Reading the interface of a TsaE minibinder

The starting design is a helical minibinder of 94 residues that rests its second and fourth helices against the target, the tRNA threonylcarbamoyladenosine biosynthesis protein TsaE from Verrucomicrobiaceae.

Target sequence: MSFLPNPNEPLSLASIDATRAAAAELAATLKDGDVVALIGTLGAGKTHFSAGLIAALGSDQHASSPTFSLVNVYRDTTPRVSHFDFYRINSEHELLDLGWDDYLDEGGVVIVEWANKFPSMMPPNTQWFELRPVDDSTREIQRLDTAPEAFTDHD

Starting binder: QNVIDRLLEAMRDFLIEKGYFKGSDETEDAIALYRLADAIMEREDFESYIPDREDRLILLEKLREVLEEEVEKGNKMAKIYLGIIEKQIEELRN

This is the structural model for those sequences.
């Protein structure tokens, strides 16, 4: 069973609880080696969705975006989760220096916020989701057919 | 100047004024400010960034002022962000 298999049918998320419930639906389909890419603007719900994925995979930890570290690893999940946020990563060279290839090769689930900063670094099995704010409480999530265009700091 | 840049600038000025920032590295500051702004707009608790409740309220009020100006200019995203900020101000005062 695939989560949001039709990219032309976005899902409305009326609350933070709805965002976390949708993440749990996706988490139920994830296997060792899967990669989830989350993109969207300020306040789109990426961090709540990531936290929902990590919780649904078994973590008791409060997951937040890796604001001061560049990756958070959760070993209390099944499978293991590596949670990246590409926003603070300045170049593909820096990402490789963090051991990006090693994280992909070691298995587990990889969750990447702002993955469109380096779309060419994402493996071909990446599941791409865009989140967006609709109003003060409502968000949308939509599967993308293909990797999005690269984000630039000038945008 | 887009609305996100205006929010980040107001936040930076506030954080320097209150002593949370030194303002020494413009690139590093911009990244940290974006993370704080995202936490606020995702309605996450940002107490770990700004422990003083009154400082949090003052910051939210300053962001509201920026957003009100952008809404008057017709910025649709600013209207969404304004609704989020107003709800957080209400919650902090209660």
């Amino acid at each position: 069973m695939s989560f949001l298999p039709n990219p032309n049918e976005p899902l409305s998320l009326a609350s933070i609880d709805a965002t976390r419930a949708a993440a749990a639906e996706l988490a139920a389909t994830l296997k060792d080696g899967d990669v989830v890419a989350l993109i969207g603007t300020l306040g789109a719900g990426k961090t709540h969705f990531s936290a929902g994925l990590i919780a649904a995979l078994g973590s008791d930890q409060h997951a937040s975006s890796p604001t001061f570290s560049l990756v958070n690893v959760y070993r209390d999940t099944t499978p293991r989760v590596s949670h990246f946020d590409f926003y603070r990563i300045n170049s593909e060279h820096e990402l490789l220096d963090l051991g990006w290839d090693d994280y992909l090769d070691e298995g587990g689930v990889v969750i990447v916020e702002w993955a469109n900063k380096f779309p060419s670094m994402m493996p071909p099995n990446t599941q791409w989701f865009e989140l967006r704010p609709v109003d003060d409480s409502t968000r949308e999530i939509q599967r993308l057919d293909t990797a999005p265009e690269a984000f630039t700091d000038h945008d | 100047q887009n609305v996100i840049d205006r929010l980040l600038e107001a936040m930076r000025d506030f954080l320097i004024e209150k002593g949370y920032f030194k303002g020494s590295d413009e690139t590093e500051d911009a990244i940290a400010l974006y993370r704080l702004a995202d936490a606020i707009m995702e309605r996450e608790d940002f107490e770990s960034y700004i422990p003083d409740r009154e400082d949090r309220l003052i910051l939210l009020e300053k962001l509201r002022e920026v957003l009100e100006e952008e809404v008057e200019k017709g910025n649709k995203m600013a209207k969404i962000y304004l609704g989020i900020i107003e709800k957080q101000i209400e919650e902090l005062r209660n």

Binder residues I4, Y34, A37, D38, M41 and Y81 gather around L42, in a target loop, while the binder's E42 hydrogen-bonds to the backbone of target G45. On one flank, binder I31 and R35 meet target R88 and T67. On the other, binder M77, I80 and I84 lie along target P133 to D136.

All structures and binding changes here are computed by a model, not measured. Each mutant is built on the current lead and compared with it. Edits always refer to binder residues.

In this model, M41L+M77L appears to leave the binder better at binding the target. In helix 2, the binder's L41 keeps methionine's contact with target L42 but loses a backbone hydrogen bond to target R139. In helix 4, residue 77 trades target P133 for T41, and elsewhere binder Y34 gains a hydrogen bond to target D85. Leucine is less flexible than methionine and may settle more readily, though neither edit can be credited alone. This mutant becomes the current lead.

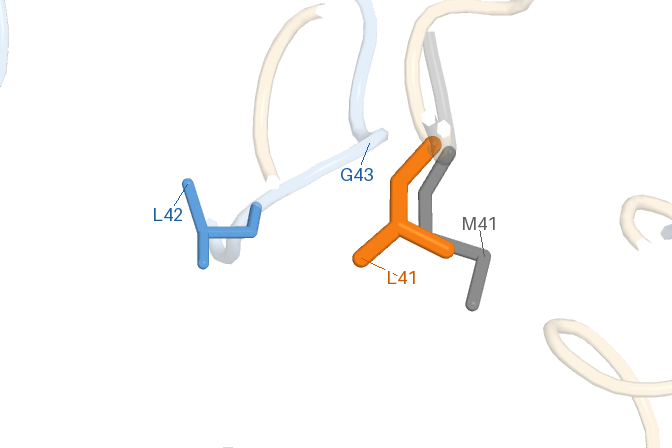
M41L near target L42 and G43, with the old side chain gray, the new one orange and target residues blue. Only one of the repeated predictions is pictured each time, with dashes for its possible hydrogen bonds; the text goes by what most predictions agree on, which may be fewer bonds.

With Y49Q+Y81E, predicted binding goes far down. Loop residue 49 has no lasting target contact in either form. Binder Y81, in helix 4, lies against target L42 and hydrogen-bonds to its backbone and to T41, whereas glutamate only grazes them. Replacing that ring with a charge is the likelier cause, and the lead stands.

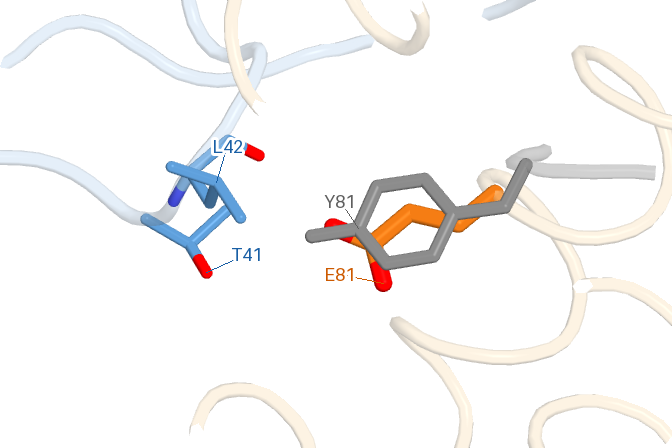
Y81E beside target T41 and L42.

The A32P+I80A mutant is expected to lose affinity. Binder I80, in helix 4, spans target P133, V134 and D135, but alanine reaches only P133. Residue 32 stays clear of the target, although proline could distort helix 2. Either effect might explain the loss, and both edits are dropped.

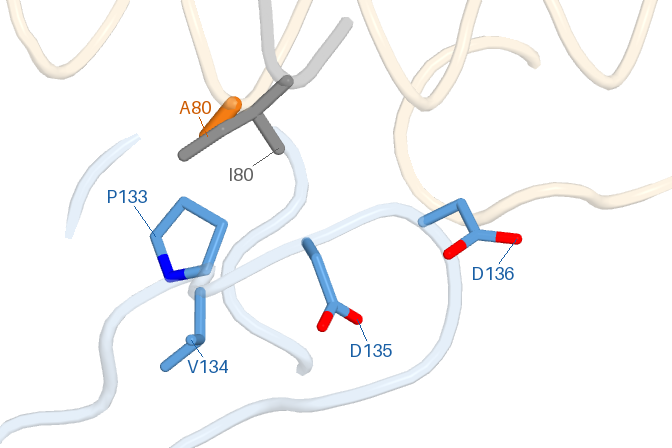
I80A beside target P133 to D136.

R35Q+D38S, both in helix 2, appears to leave modelled binding no better or worse. In the lead, binder R35 touches target S65 to T67 and forms a salt bridge with D85; glutamine retains only T67. Serine gives up binder D38's hydrogen bond to target T47 and most of its contact with L42. These polar contacts seem dispensable, perhaps because water competes for them. The lead is unchanged.

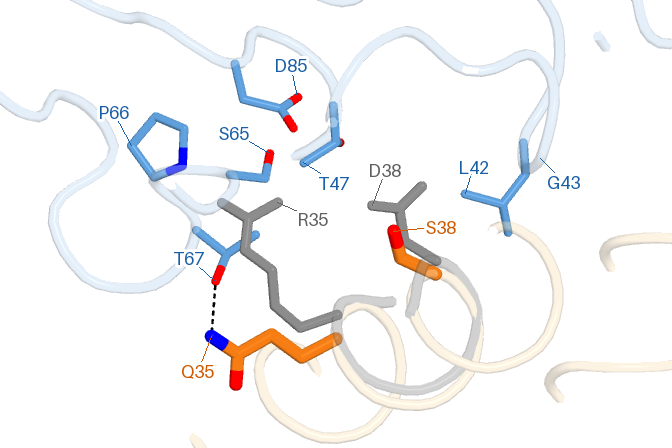
R35Q and D38S near target L42, T47, T67 and D85.

Predicted binding falls sharply with A30T+L41K, and the model cannot place the binder reliably. Both sites are in helix 2, where A30 only brushes target R88 but L41 rests against target L42. A charged lysine plausibly suits that hydrophobic neighbor poorly, though threonine may contribute. Neither edit is kept.

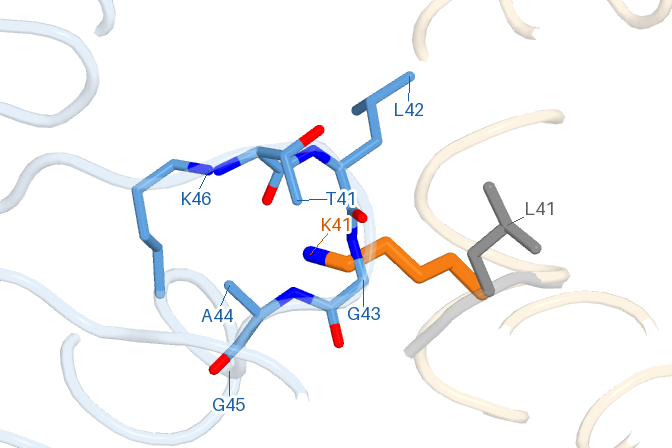
L41K laid onto the earlier design's pose, near target T41 to K46.

The E28Q+R43Q mutant is predicted to keep roughly the lead's affinity. In helix 2, Q28 lies against target F68, which glutamate scarcely reached. In the binder's loop, Q43 keeps a hydrogen bond to the backbone of target D136 and loses I16 and S137, but no longer holds a positive charge near target R139. Gains and losses may cancel, and the lead stays.

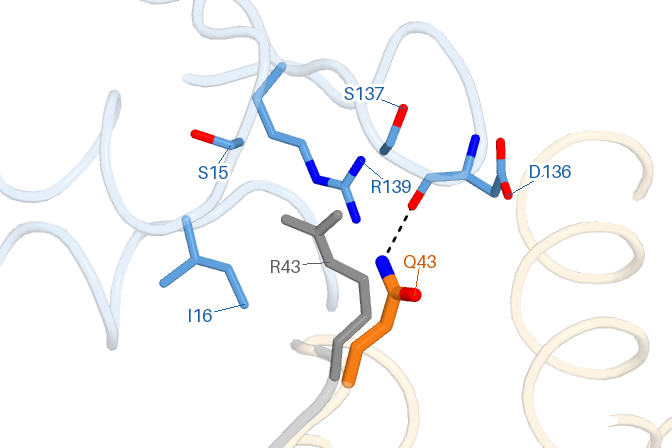
R43Q near target I16, D136, S137 and R139.

In the model, L41K+E42G leaves the binder far worse at binding, with no dependable placement. Binder E42, at the end of helix 2, hydrogen-bonds to the backbone of target G43, A44 and G45. Backbone NH groups in such glycine-rich loops are well suited to cradling a negative charge, which glycine cannot supply. Since L41K also appeared in an earlier steep loss, the effect of glycine alone is unknown. The pair is discarded.

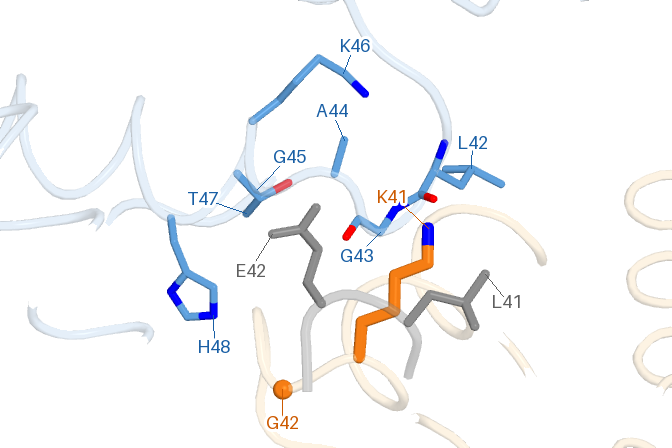
E42G and L41K laid onto the earlier design's pose, near target L42 to H48.

With E28D+I31E, both in helix 2, computed binding goes down. Residue 28 loses its faint contact with target F68. Binder I31 touches target T67, F68 and R88; glutamate gains a salt bridge to R88 but lets go of T67, and binder Y34 loses target D85. A new salt bridge need not repay the loss of a nonpolar side chain. The lead is retained.

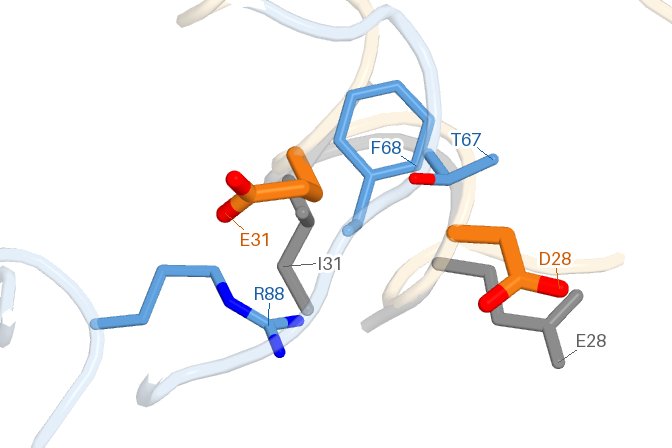
I31E and E28D near target T67, F68 and R88.

The A37Q+E42D mutant, again in helix 2, is expected to lose affinity. Q37 makes fuller contact with target L42 than alanine does. D42 keeps the negative charge but is one carbon shorter, and of the hydrogen bonds to the target loop it holds only the one to G45. Reach therefore seems to matter as well as charge, although Q37 might also crowd the site. These edits are dropped.

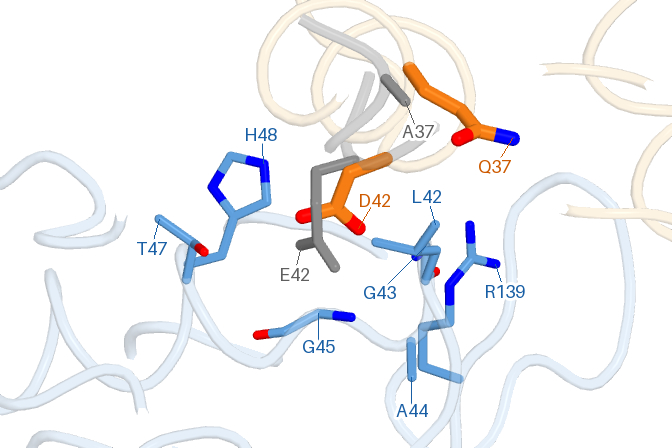
E42D and A37Q near target L42 to G45, T47 and H48.

L41H+K87F appears to leave modelled binding far worse. The binder's H41 still touches target L42, and its backbone hydrogen-bonds to R139. Residue 87, in helix 4, only skims target D136 before and after. Elsewhere, binder Y34 loses target D85 and binder R43 loses target I16. A polar ring may fit poorly at 41, but the contacts do not account for so large a drop. The lead holds.

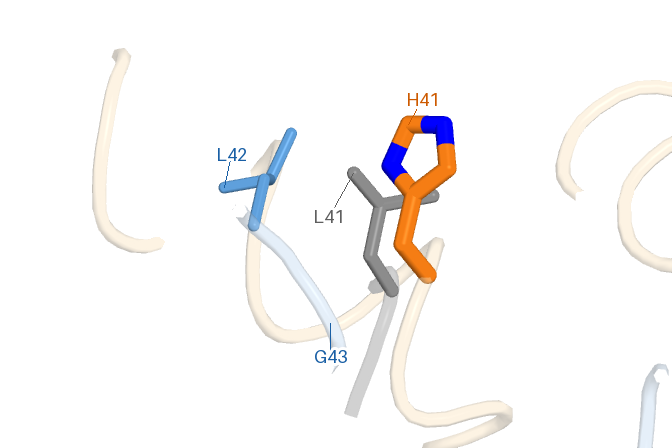
L41H near target L42 and G43.

Predicted binding drops steeply with R43T+E44H, in the loop after helix 2. T43 gives up arginine's contacts with target I16, D136 and S137 and touches H48 instead. H44 leaves target H48, where glutamate lay, and hardly reaches D136 and R139. Binder D38 and L41 also lose target L42. Since R43Q was tolerated, a shifted loop seems a likelier cause than the missing arginine itself. Neither edit carries forward.

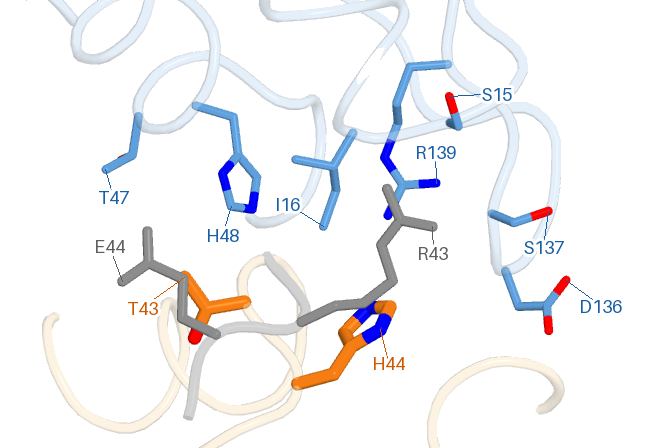
R43T and E44H near target I16, H48, D136 and R139.

The Y49L+I80E mutant is predicted to lose much affinity, and its position on the target becomes uncertain. Binder Y49 has no persistent target contact to lose. Glutamate at 80, however, would put a charge against the target's nonpolar P133 and V134 and near acidic D135, making it the stronger suspect. The lead stands.

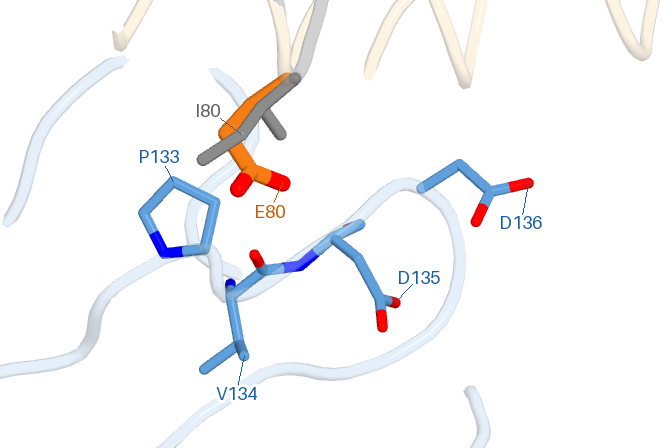
I80E laid onto the earlier design's pose, beside target P133 to D136.

In this model, E42R+Y81G makes the binder far worse at binding, with no trustworthy arrangement of the complex. Arginine reverses the charge offered to the backbone of target G43 to G45, while glycine removes the ring that meets target T41 and L42. Either could be enough, and both are discarded.

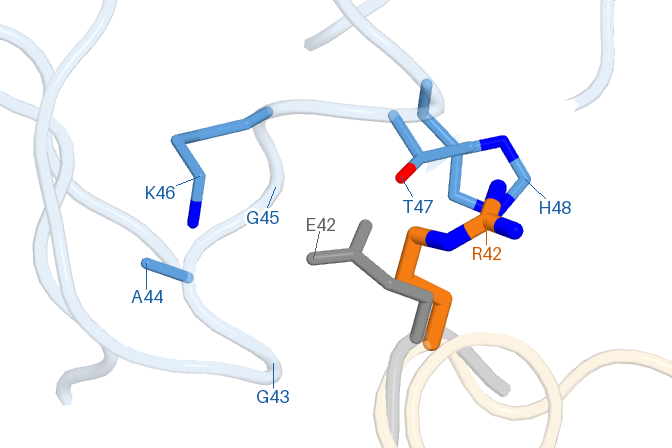
E42R laid onto the earlier design's pose, near target G43 to H48.

With E28T+I80V, expected binding goes down. T28 loses the marginal contact with target F68, while V80 still touches target P133, V134 and D135. Contacts elsewhere shift both ways and give no clear explanation. Still, every replacement of I80 has come in a losing mutant, which suggests its full bulk is useful. The lead is kept.

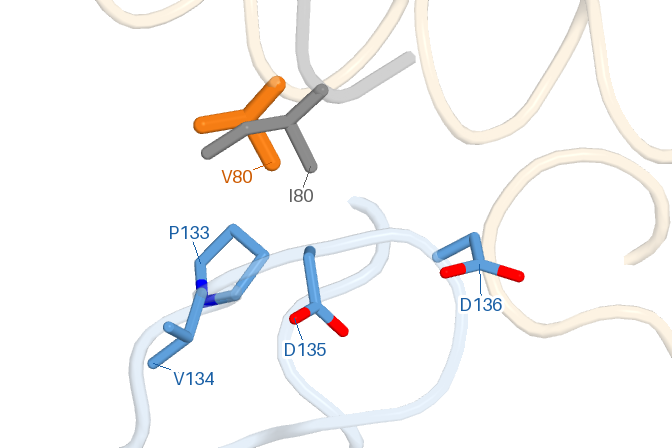
I80V beside target P133 to D136.

The I31V+I84V mutant is predicted to hold about the same affinity. In helix 2, V31 keeps target T67 and R88 but loses F68; in helix 4, V84 still meets target D136. Both sites apparently accept a smaller nonpolar side chain. With no gain, the lead is unchanged.

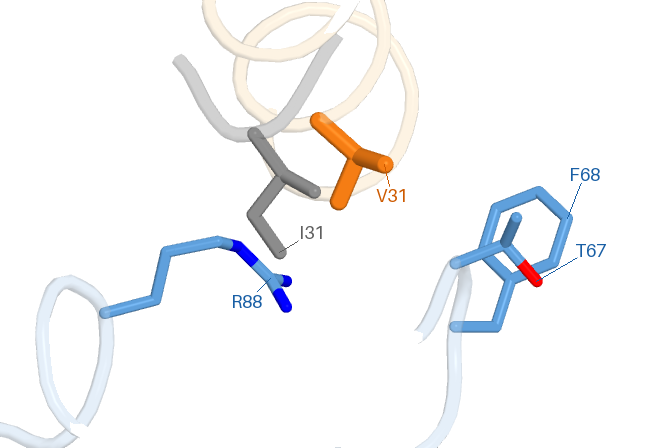
I31V near target T67, F68 and R88.

E44I+Y49I appears to leave the binder better at binding in the model. In the binder's loop, I44 keeps glutamate's contact with target H48 and adds H62. Neighboring binder D45 now touches and hydrogen-bonds to H62 as well, although binder D38 loses target L42 and binder R43 loses target I16. Isoleucine may suit the faces of the histidine rings. Residue 49 still has no lasting target contact, but it could help by shaping the loop. This mutant becomes the current lead.

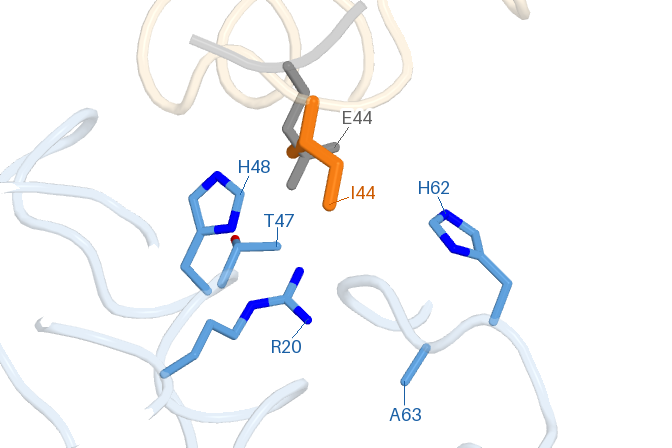
E44I near target R20, T47, H48, H62 and A63.

The best design overall thus carries M41L+M77L+E44I+Y49I. Its predicted binding is far better than that of the starting design, and the model is confident of its interface.

Final binder: QNVIDRLLEAMRDFLIEKGYFKGSDETEDAIALYRLADAILERIDFESIIPDREDRLILLEKLREVLEEEVEKGNKLAKIYLGIIEKQIEELRN

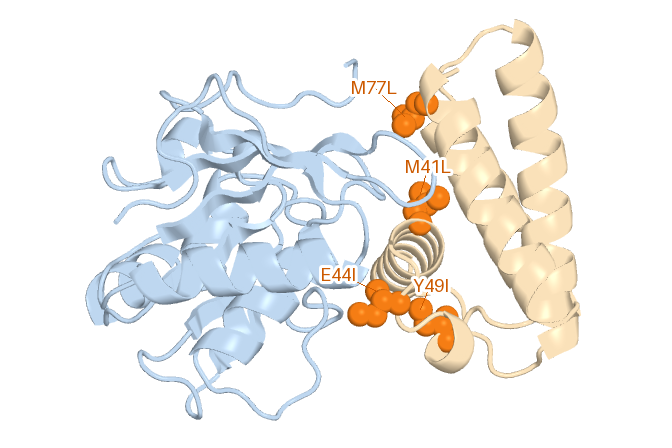
The final complex, with the target pale blue, the binder pale orange and side chains that differ from the start as orange spheres.

What does this target want? Every mutant pairs two edits, so the lessons are inferences. The predictions favor a binder that surrounds target L42 with nonpolar surface, using leucine at 41 and tyrosines at 34 and 81. Those tyrosines also offer hydrogen bonds, Y34 to target D85 and W114, and Y81 to target T41 and the L42 backbone. At binder position 42, they favor glutamate, with the charge and length to reach the backbone of the target's glycine-rich loop.

On the flanks, the predictions favor isoleucine at 80 along target P133 to D135, and isoleucine at 44, with D45 beside it, against the target's histidines. Isoleucine or valine serves at 31 and 84, while 28, 35, 38 and 43 tolerate some neutral polar replacements. They argue against lysine or histidine at 41, a shorter or positive side chain at 42, glutamate at 31, 80 or 81, smaller residues at 80 or 81, and proline within helix 2.